The target, a bacterial endonuclease or one domain of it: MTGTVYLLHFDQPYRHARHYTGWTTNLGARLNEHATGHGARLLTVITEAGIGWRLARTWPGTRTRERRLKTQGGASRRCPLCGITPRHGVYQ

The starting antibody Fv: VH: EVQLVESGGGLVQPGGSLRLSCAASGFTISKYAIHWVRQAPGKGLEWVGALYGSGTTDYNSNLKSRFTISRDTSKNTVYLQMNSLRAEDTAVYYCARAPYLYTNGTLAYWGQGTLVTVSS VL: DIQMTQSPSSLSASVGDRVTITCRASESVVVLLSWYQQKPGKAPKLLIYNANTLQSGVPSRFSGSGSGTDFTLTISSLQPEDFATYYCKQGLGLTLTFGQGTKVEIK

Here is the predicted structure of the unmutated complex.
């Protein structure tokens, strides 16, 4: 089933996690579930820690794509809010 | 009841500085994102920036060199420090709160605003 | 920055009319679009968030639709208290941006 793969970005890390990758067929409803404590346990935990979060990116796809992205790791490289900082002096 | 009250607006000369306050009641500011939004007379709304529960900040890319958002949690108050003020900074300044720690800018609660006039 | 363009800039309507306001983003904002109502001298009031979710306490005559770049606010039967200016706002970009506003006036 095709839906939306999405990436959430935390405003600061919780332990070693800075992101959450998920899949849904209704992104607006799923974001509301996360926001109200009825979503993923990690989102409940970071909310209890006072850590804000936001939707950073989406891709079309199935749960297979979501699982592949989770297995690959490297969420920060896919997050536009994290961006890889250029080496010193690249743009003078 | 969730309430936000802005204060500290007034008349200031170009190049001057001003600090606005957003006093919150009915909730603890460290648990929510607080945003500043401004509106020049007769114009639309412009997002200024946000302070998140963690203490991190984001700013409108056009304003971030001159404006700083901070808080004093003991007073349950958020501040907007504005430096090097220009005529185009003349506006009503609102603070607003997101309904959750979800920070994509859903602004459910608003103060009444405070007017800043930068006279040339 | 993501630019938000509303159409129309203003409209005149009568009580009972169906009113439609559109908002276009310069790049996809997915569903991160909210709608606000503002009356003169007052702060904005949230109506719709995540494109189509009605805020608590907002009358059901208000509805939102769209995703990606094209969004619509609809008032199914305009009431006297609905004469106001309406703004859309995207929540995806690093800088959050509003549309320029749509003023709804009594005919």
């Amino acid at each position: 089933m095709t839906g939306t793969v999405y990436l959430l970005h935390f405003d600061q890390p919780y332990r070693h996690a800075r992101h959450y990758t998920g899949w849904t067929t209704n992104l607006g409803a799923r974001l509301n579930e996360h926001a109200t404590g009825h979503g993923a346990r990690l989102l409940t935990v970071i909310t209890e820690a006072g850590i804000g979060w936001r939707l950073a990116r989406t891709w079309p796809g199935t749960r297979t794509r979501e699982r592949r992205l989770k297995t690959q790791g490297g969420a920060s490289r896919r997050c536009p809010l994290c961006g890889i900082t250029p080496r010193h002096g690249v743009y003078q | 009841e969730v309430q936000l009250v802005e204060s500290g607006g007034g008349l200031v000369q170009p190049g001057g500085s001003l600090r606005l306050s957003c006093a919150a009641s009915g909730f603890t500011i460290s648990k929510y994102a607080i945003h500043w939004v401004r509106q020049a007379p007769g114009k639309g709304l412009e997002w200024v920036g946000a302070l998140y529960g963690s203490g991190t900040t984001d700013y409108n890319s056009n304003l971030k060199s001159r404006f700083t958002i901070s808080r004093d949690t003991s007073k349950n108050t958020v501040y907007l420090q504005m430096n090097s003020l220009r005529a185009e900074d003349t506006a009503v300044y609102y603070c607003a709160r997101a309904p959750y720690l979800y920070t994509n800018g859903t602004l459910a609660y608003w103060g009444q605003g405070t007017l800043v006039t930068v006279s040339s | 920055d993501i630019q938000m363009t509303q159409s129309p800039s203003s409209l005149s309507a009568s009580v009972g009319d169906r009113v439609t306001i559109t908002c276009r983003a310069s790049e996809s904002v997915v569903v991160l679009l909210s709608w606000y109502q503002q009356k003169p001298g007052k702060a904005p009031k949230l109506l719709i968030y995540n494109a189509n979710t009605l805020q608590s306490g907002v009358p059901s005559r208000f509805s939102g639709s769209g995703s990606g770049t094209d969004f619509t606010l609809t008032i199914s039967s305009l009431q006297p208290e609905d004469f106001a200016t309406y703004y859309c706002k995207q929540g995806l970009g690093l800088t959050l941006t509003f549309g320029q506003g749509t003023k709804v006036e009594i005919k």

The site spanned a target strand around W53, R54 and L55, helical residues including L27, G28, A35 and T47, and loops carrying D11, Q12 and G50. CDR-H3 lay along the strand, CDR-H2 met R54 and the D11 loop, and the light chain covered L27, G28, L55 and T58.

All structures and binding outcomes here were predicted from modeled interfaces, with nothing measured. Residues are numbered sequentially along each chain, not by an antibody scheme. Each step was compared with the baseline, the best design up to that point.

## Step 1: heavy K31R, light L92W

Heavy K31 in CDR-H1 had no steady contact, and light L92 in CDR-L3 only grazed target L55 and A56. Swapping them for arginine and tryptophan was predicted to be neutral, so the baseline stayed. Heavy R31 brushed target T47 through G50, while light W92 settled against L55 and A56. The closer fit brought no clear benefit here.

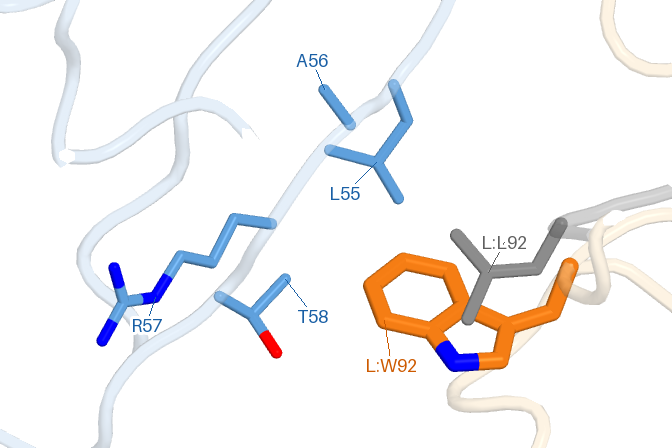
Light L92W near target L55, A56, R57 and T58, with the old side chain in gray, the new one in orange and target residues in blue. Here and below, any dashes link polar atoms that lie close in one sampled model; the description keeps to bonds found in a majority of the models.

## Step 2: heavy S54N, light L32Y

Heavy S54 in CDR-H2 rested against target D11 and Q12, and light L32 in CDR-L1 against target L55. The pair of swaps came out far behind in the prediction. The model could not place the variant reliably. Both side chains had grown at existing contacts, so crowding at either was a possible cause.

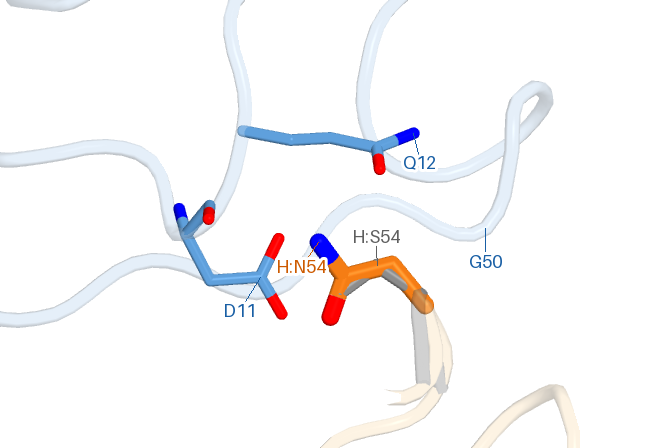
Heavy S54N near target D11, Q12 and G50, with the variant laid onto the earlier design's pose.

## Step 3: heavy N104V, light L92I

Heavy N104 in CDR-H3 lay against target R54 and L55 and hydrogen-bonded to the L55 backbone. Light L92 skimmed target L55 and A56. The result was a large predicted loss, with no trustworthy pose. Valine has no side-chain group for that hydrogen bond, which made it the likelier culprit, though the isoleucine was not tested alone.

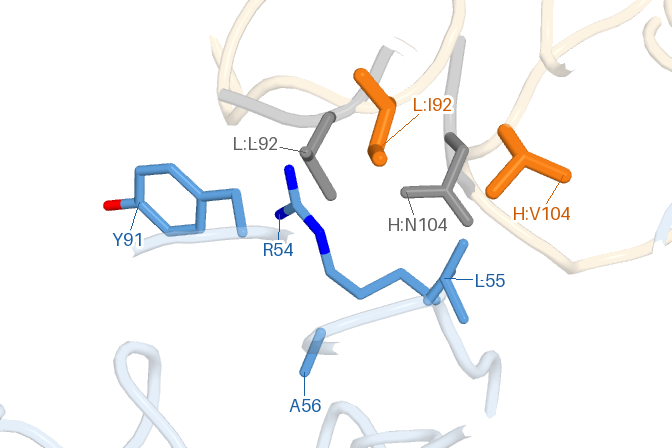
Heavy N104V and light L92I near target R54, L55 and A56.

## Step 4: heavy K31R, heavy L101P

Heavy K31 had no regular partner. Heavy L101 in CDR-H3 touched target T47 and G50 and shared a backbone hydrogen bond with W53. This variant came out ahead in the prediction and became the baseline.

The pose shifted. Heavy R31 reached target G50, and heavy P101 nestled among A35, T47 and W53 while keeping the backbone bond. Heavy S54 and Y100 gained hydrogen bonds to the backbones of target D11 and T47, respectively. Proline may have steadied the loop, but the swaps shared the credit.

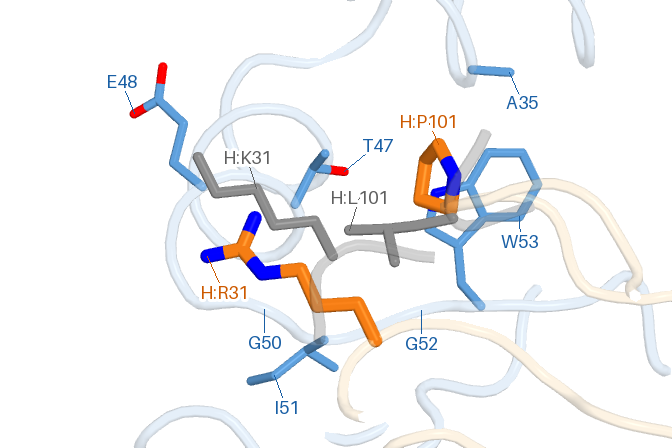
Heavy L101P and K31R near target A35, T47, G50 and W53.

## Step 5: heavy R31S, heavy Y52F

Heavy R31 leaned on target G50, while heavy Y52 in CDR-H2 touched and hydrogen-bonded to target R54. Together the swaps were predicted to be deleterious, and both were dropped. In a shifted pose, heavy S31 lost hold of the target and heavy F52 met D11 instead of R54. The backbone contacts made by heavy S54 and Y100 in step 4 also loosened, so the cost may have come from the wider rearrangement.

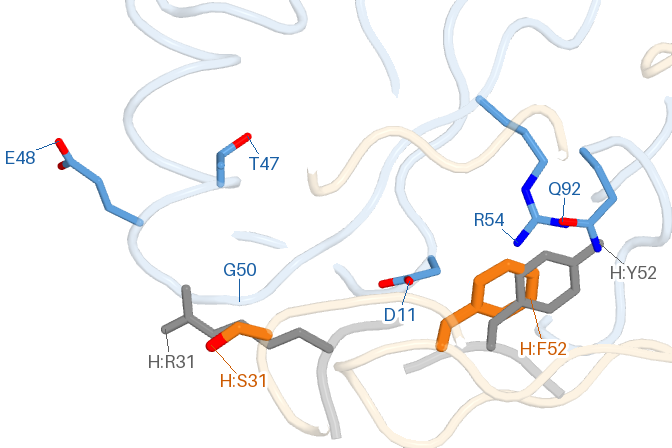
Heavy Y52F and R31S near target D11, T47, G50 and R54.

## Step 6: heavy D58W, heavy P101D

Heavy D58 in CDR-H2 formed a salt bridge with target R54, and heavy P101 sat among target A35, T47 and W53. The prediction put this variant far behind, and its placement was uncertain. Tryptophan could not replace the charge pair, and aspartate brought a charge to a largely nonpolar patch. Either could have been enough.

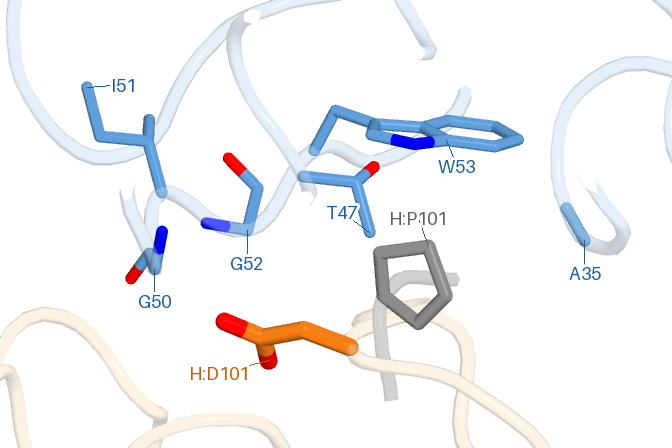
Heavy P101D near target A35, T47 and W53.

## Step 7: heavy R31E, heavy S54F

Heavy R31 touched target G50. Heavy S54 lay against target D11 and Q12, bonding to the D11 backbone. A large predicted loss followed. Heavy E31 made no lasting contact, heavy F54 lay against target Q12, G50 and I51, and heavy P101 lost its backbone bond to W53. The ring may have been too bulky, or the glutamate unwelcome near target E48.

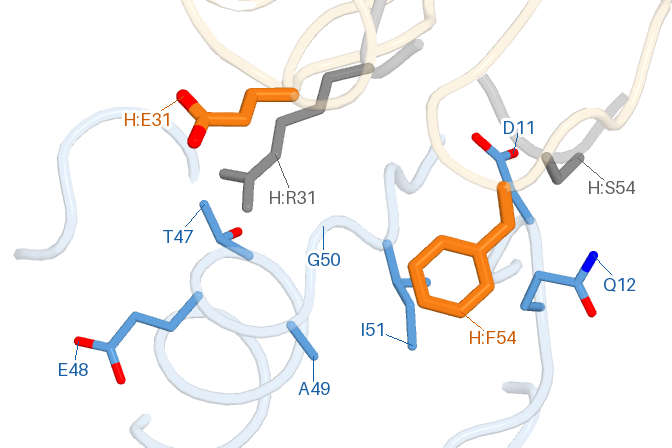
Heavy S54F and R31E near target D11, Q12, E48, G50 and I51.

## Step 8: heavy Y52K, heavy N104E

Heavy Y52 and N104 both touched target R54, with Y52 hydrogen-bonding to it and N104 to the target L55 backbone. Making both charged was predicted to be strongly deleterious. The pose moved, leaving heavy K52 close to the positive target R54. Heavy E104 formed a salt bridge with R54 but sat near the negative D11. Repulsion and lost hydrogen bonds probably outweighed the new bridge.

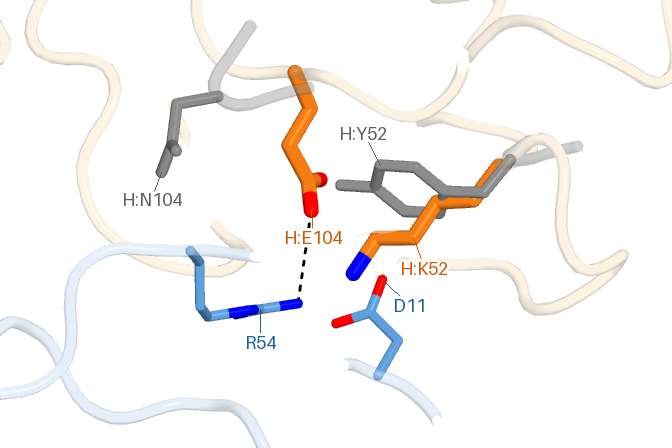
Heavy N104E and Y52K near target D11 and R54, with the old binder laid onto the new pose.

## Step 9: heavy P101T, light T95Q

Heavy P101 contacted target A35, T47 and W53, whereas light T95 in CDR-L3 had no steady partner. The prediction was essentially unchanged, and the baseline held. Heavy T101 kept only target T47, and light Q95 stayed out of contact. Heavy Y100 picked up target A35 and T36, perhaps offsetting the losses. Proline was apparently not the only workable residue here.

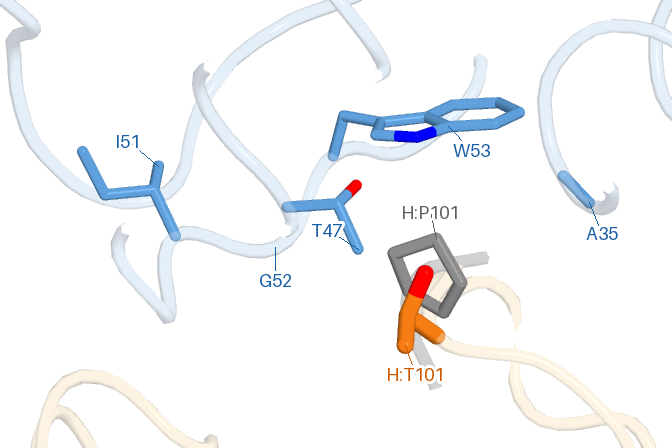
Heavy P101T near target A35, T47 and W53.

## Step 10: heavy D58F, heavy T103E

Heavy D58 paired with target R54. Heavy T103 in CDR-H3 hydrogen-bonded to the target W53 backbone through both its main chain and its side chain. These swaps came out far behind in the prediction, without a dependable pose. The salt bridge had again been given up, and the glutamate may also have fitted poorly between the strand and the acidic target D11.

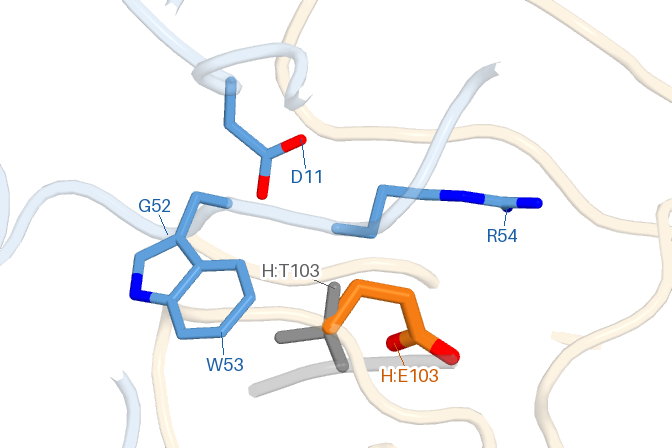
Heavy T103E near target D11, G52, W53 and R54.

## Step 11: heavy Y102G, heavy T103G

Heavy Y102 in CDR-H3 rested on target L31 and W53, and heavy T103 bonded to the W53 backbone. Replacing both with glycine gave a predicted gain and a new baseline. In the shifted pose, heavy G102 only brushed target G52 and W53, while heavy G103 kept the main-chain bond. The contacts alone did not explain the gain, though glycine's small size and freedom may have let the loop follow the strand more comfortably.

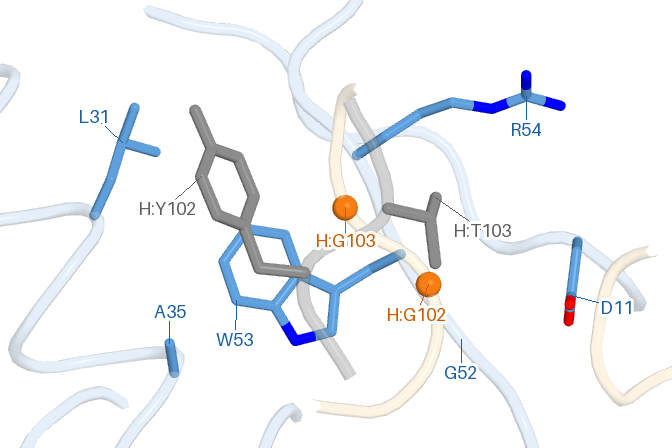
Heavy T103G and Y102G near target L31, G52, W53 and R54.

## Step 12: heavy S54Y, heavy G103E

Heavy S54 now touched target Q12, and heavy G103 held the backbone bond to target W53. The predicted loss was large, and no convincing pose emerged. Both swaps echoed earlier setbacks, with a bigger residue at heavy 54 and a glutamate at heavy 103. Their separate costs remained unknown.

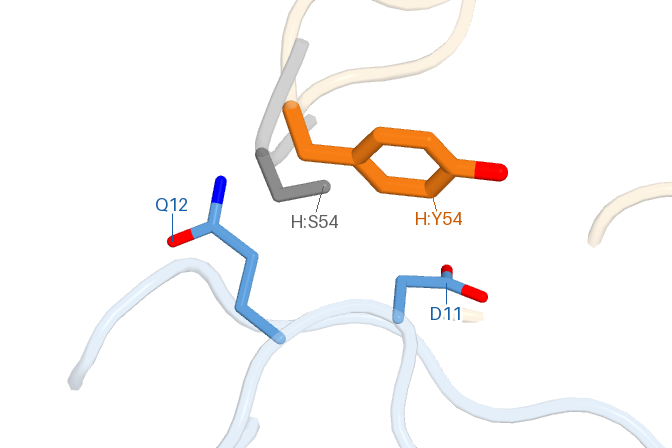
Heavy S54Y near target D11 and Q12.

## Step 13: heavy P101S, light V30K

Heavy P101 sat against target T47, and light V30 in CDR-L1 against target T58. This pair fell far behind in the prediction. Light K30 touched target L55 and T58 and hydrogen-bonded to T58, but heavy S101 only skimmed T47 and I51 through W53. Serine may have filled the spot too poorly, or the glycine-rich loop may have missed proline's stiffness. A cost from the lysine could not be excluded.

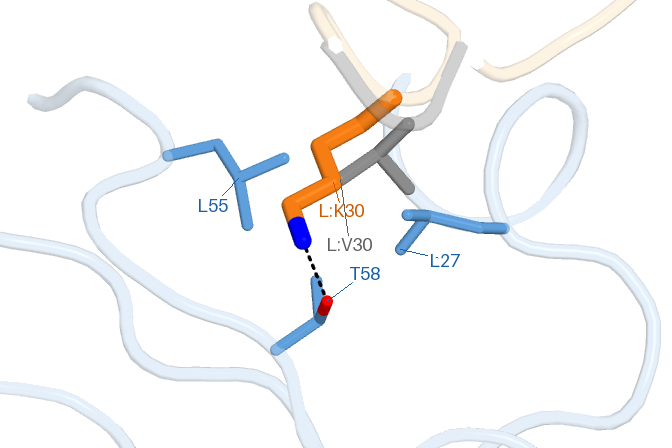
Light V30K near target L27, L55 and T58.

## Step 14: heavy Y100F, light L92W

Heavy Y100 in CDR-H3 lay on target A35, and light L92 made glancing contact with target L55 and A56. The swaps were predicted to be beneficial and were carried forward. Heavy F100 kept A35 without needing a hydroxyl, and light W92 spread across target L55, A56 and R57. Since tryptophan had been part of a neutral pair in step 1, the gain could have reflected the phenylalanine, the altered pose or both.

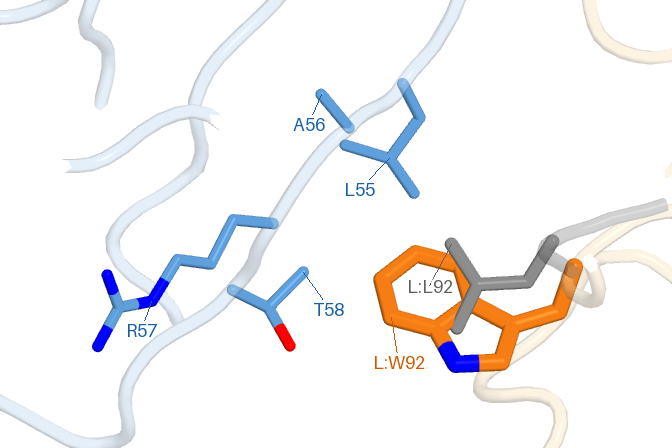
Light L92W near target L55, A56, R57 and T58.

## Step 15: light T53I, light L96E

Light T53 in CDR-L2 was just within reach of target N32, and light L96 in CDR-L3 had no steady contact. The variant came out ahead in the prediction and took over as the baseline. Light I53 pressed against N32, while light E96 found no partner. Backbone hydrogen bonds also appeared from heavy G53 to target D11 and from heavy P101 to target W53. Isoleucine's larger surface offered the more direct explanation, but glutamate may have helped indirectly.

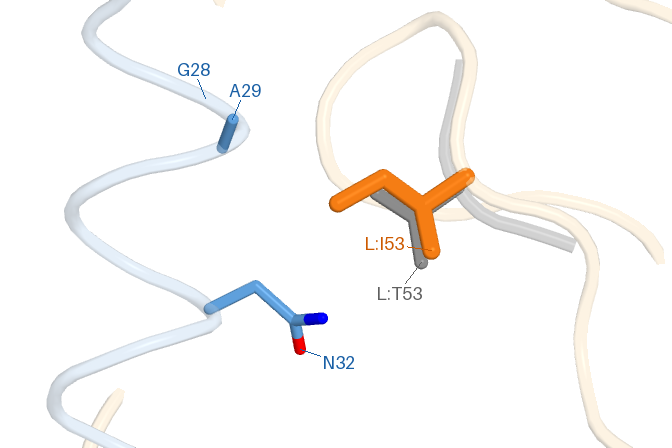
Light T53I near target G28, A29 and N32.

## Step 16: heavy G102W, heavy G103Y

Heavy G102 lightly touched target A35 and W53, and heavy G103 bonded to the W53 backbone. Installing two aromatics produced a predicted loss, so the glycines stayed. Heavy W102 contacted target L31, A35 and W53. Heavy Y103 kept the backbone bond, touched target D11, G52 and R54, and hydrogen-bonded to D11. However, heavy G53 lost its bond to D11, and heavy N104 no longer rested on R54 and L55. The rings seemed to gain contacts at their neighbors' expense.

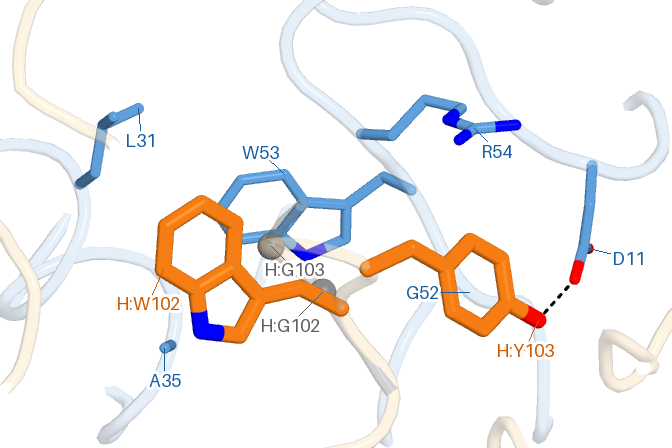
Heavy G103Y and G102W near target D11, L31, A35, W53 and R54.

## Step 17: heavy Y52F, heavy G103S

Heavy Y52 touched and hydrogen-bonded to target R54, and heavy G103 paired with the target W53 backbone. The swaps were predicted to be neutral and were not kept. Heavy F52 stayed against R54, and heavy S103 preserved the backbone bond. The tyrosine hydroxyl looked dispensable here, suggesting that the loss in step 5 owed more to heavy R31S or to that step's pose.

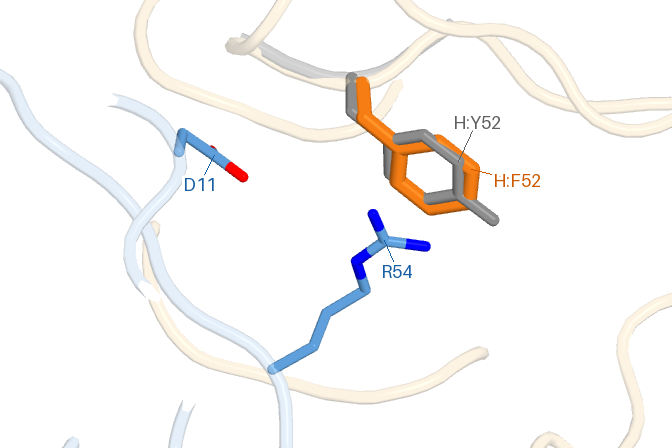
Heavy Y52F near target D11 and R54.

## The final design

The best design overall came from step 15: VH: EVQLVESGGGLVQPGGSLRLSCAASGFTISRYAIHWVRQAPGKGLEWVGALYGSGTTDYNSNLKSRFTISRDTSKNTVYLQMNSLRAEDTAVYYCARAPFPGGNGTLAYWGQGTLVTVSS VL: DIQMTQSPSSLSASVGDRVTITCRASESVVVLLSWYQQKPGKAPKLLIYNANILQSGVPSRFSGSGSGTDFTLTISSLQPEDFATYYCKQGWGLTETFGQGTKVEIK

It carried heavy K31R, Y100F, L101P, Y102G and T103G, with light T53I, L92W and L96E. It came out far ahead of the start in the prediction, with a confidently modeled interface.

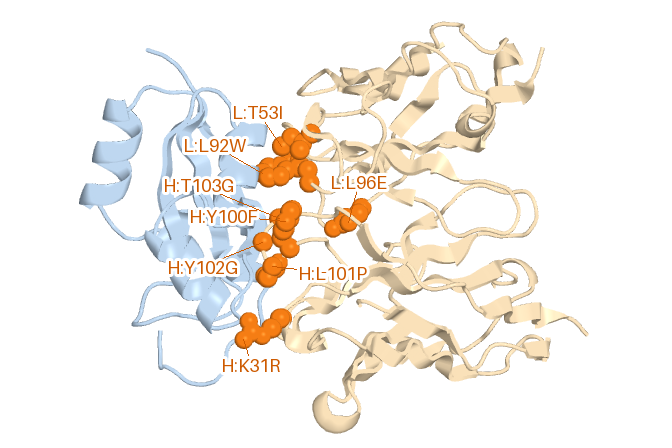
The whole final complex, with the target in pale blue, the binder in pale orange and side chains that differ from the start as orange spheres.

## What this target wants

The predictions favored a CDR-H3 that hydrogen-bonded along the target backbone, with heavy P101 and G103 meeting W53 and heavy N104 meeting L55. Glycines at heavy 102 and 103 did best, with serine tolerated at 103 and threonine workable at 101 in an earlier baseline. Target R54 was best served by an aspartate at heavy 58 and an aromatic ring at heavy 52, and the D11 loop by a small serine at heavy 54.

Around that core, the favored design placed nonpolar side chains against the target: heavy F100 on A35 and T36, light L32 on L55, light W92 along L55 to R57, and light I53 on N32. Heavy R31 reached target T47 and G50.

The predictions argued against enlarging heavy 54, replacing heavy D58 or N104, and putting lysine at heavy 52. They also disfavored aspartate or serine at heavy 101, glutamate at 103, and paired aromatics at 102 and 103. Because swaps always came in pairs, these patterns were better supported than any verdict on a single residue.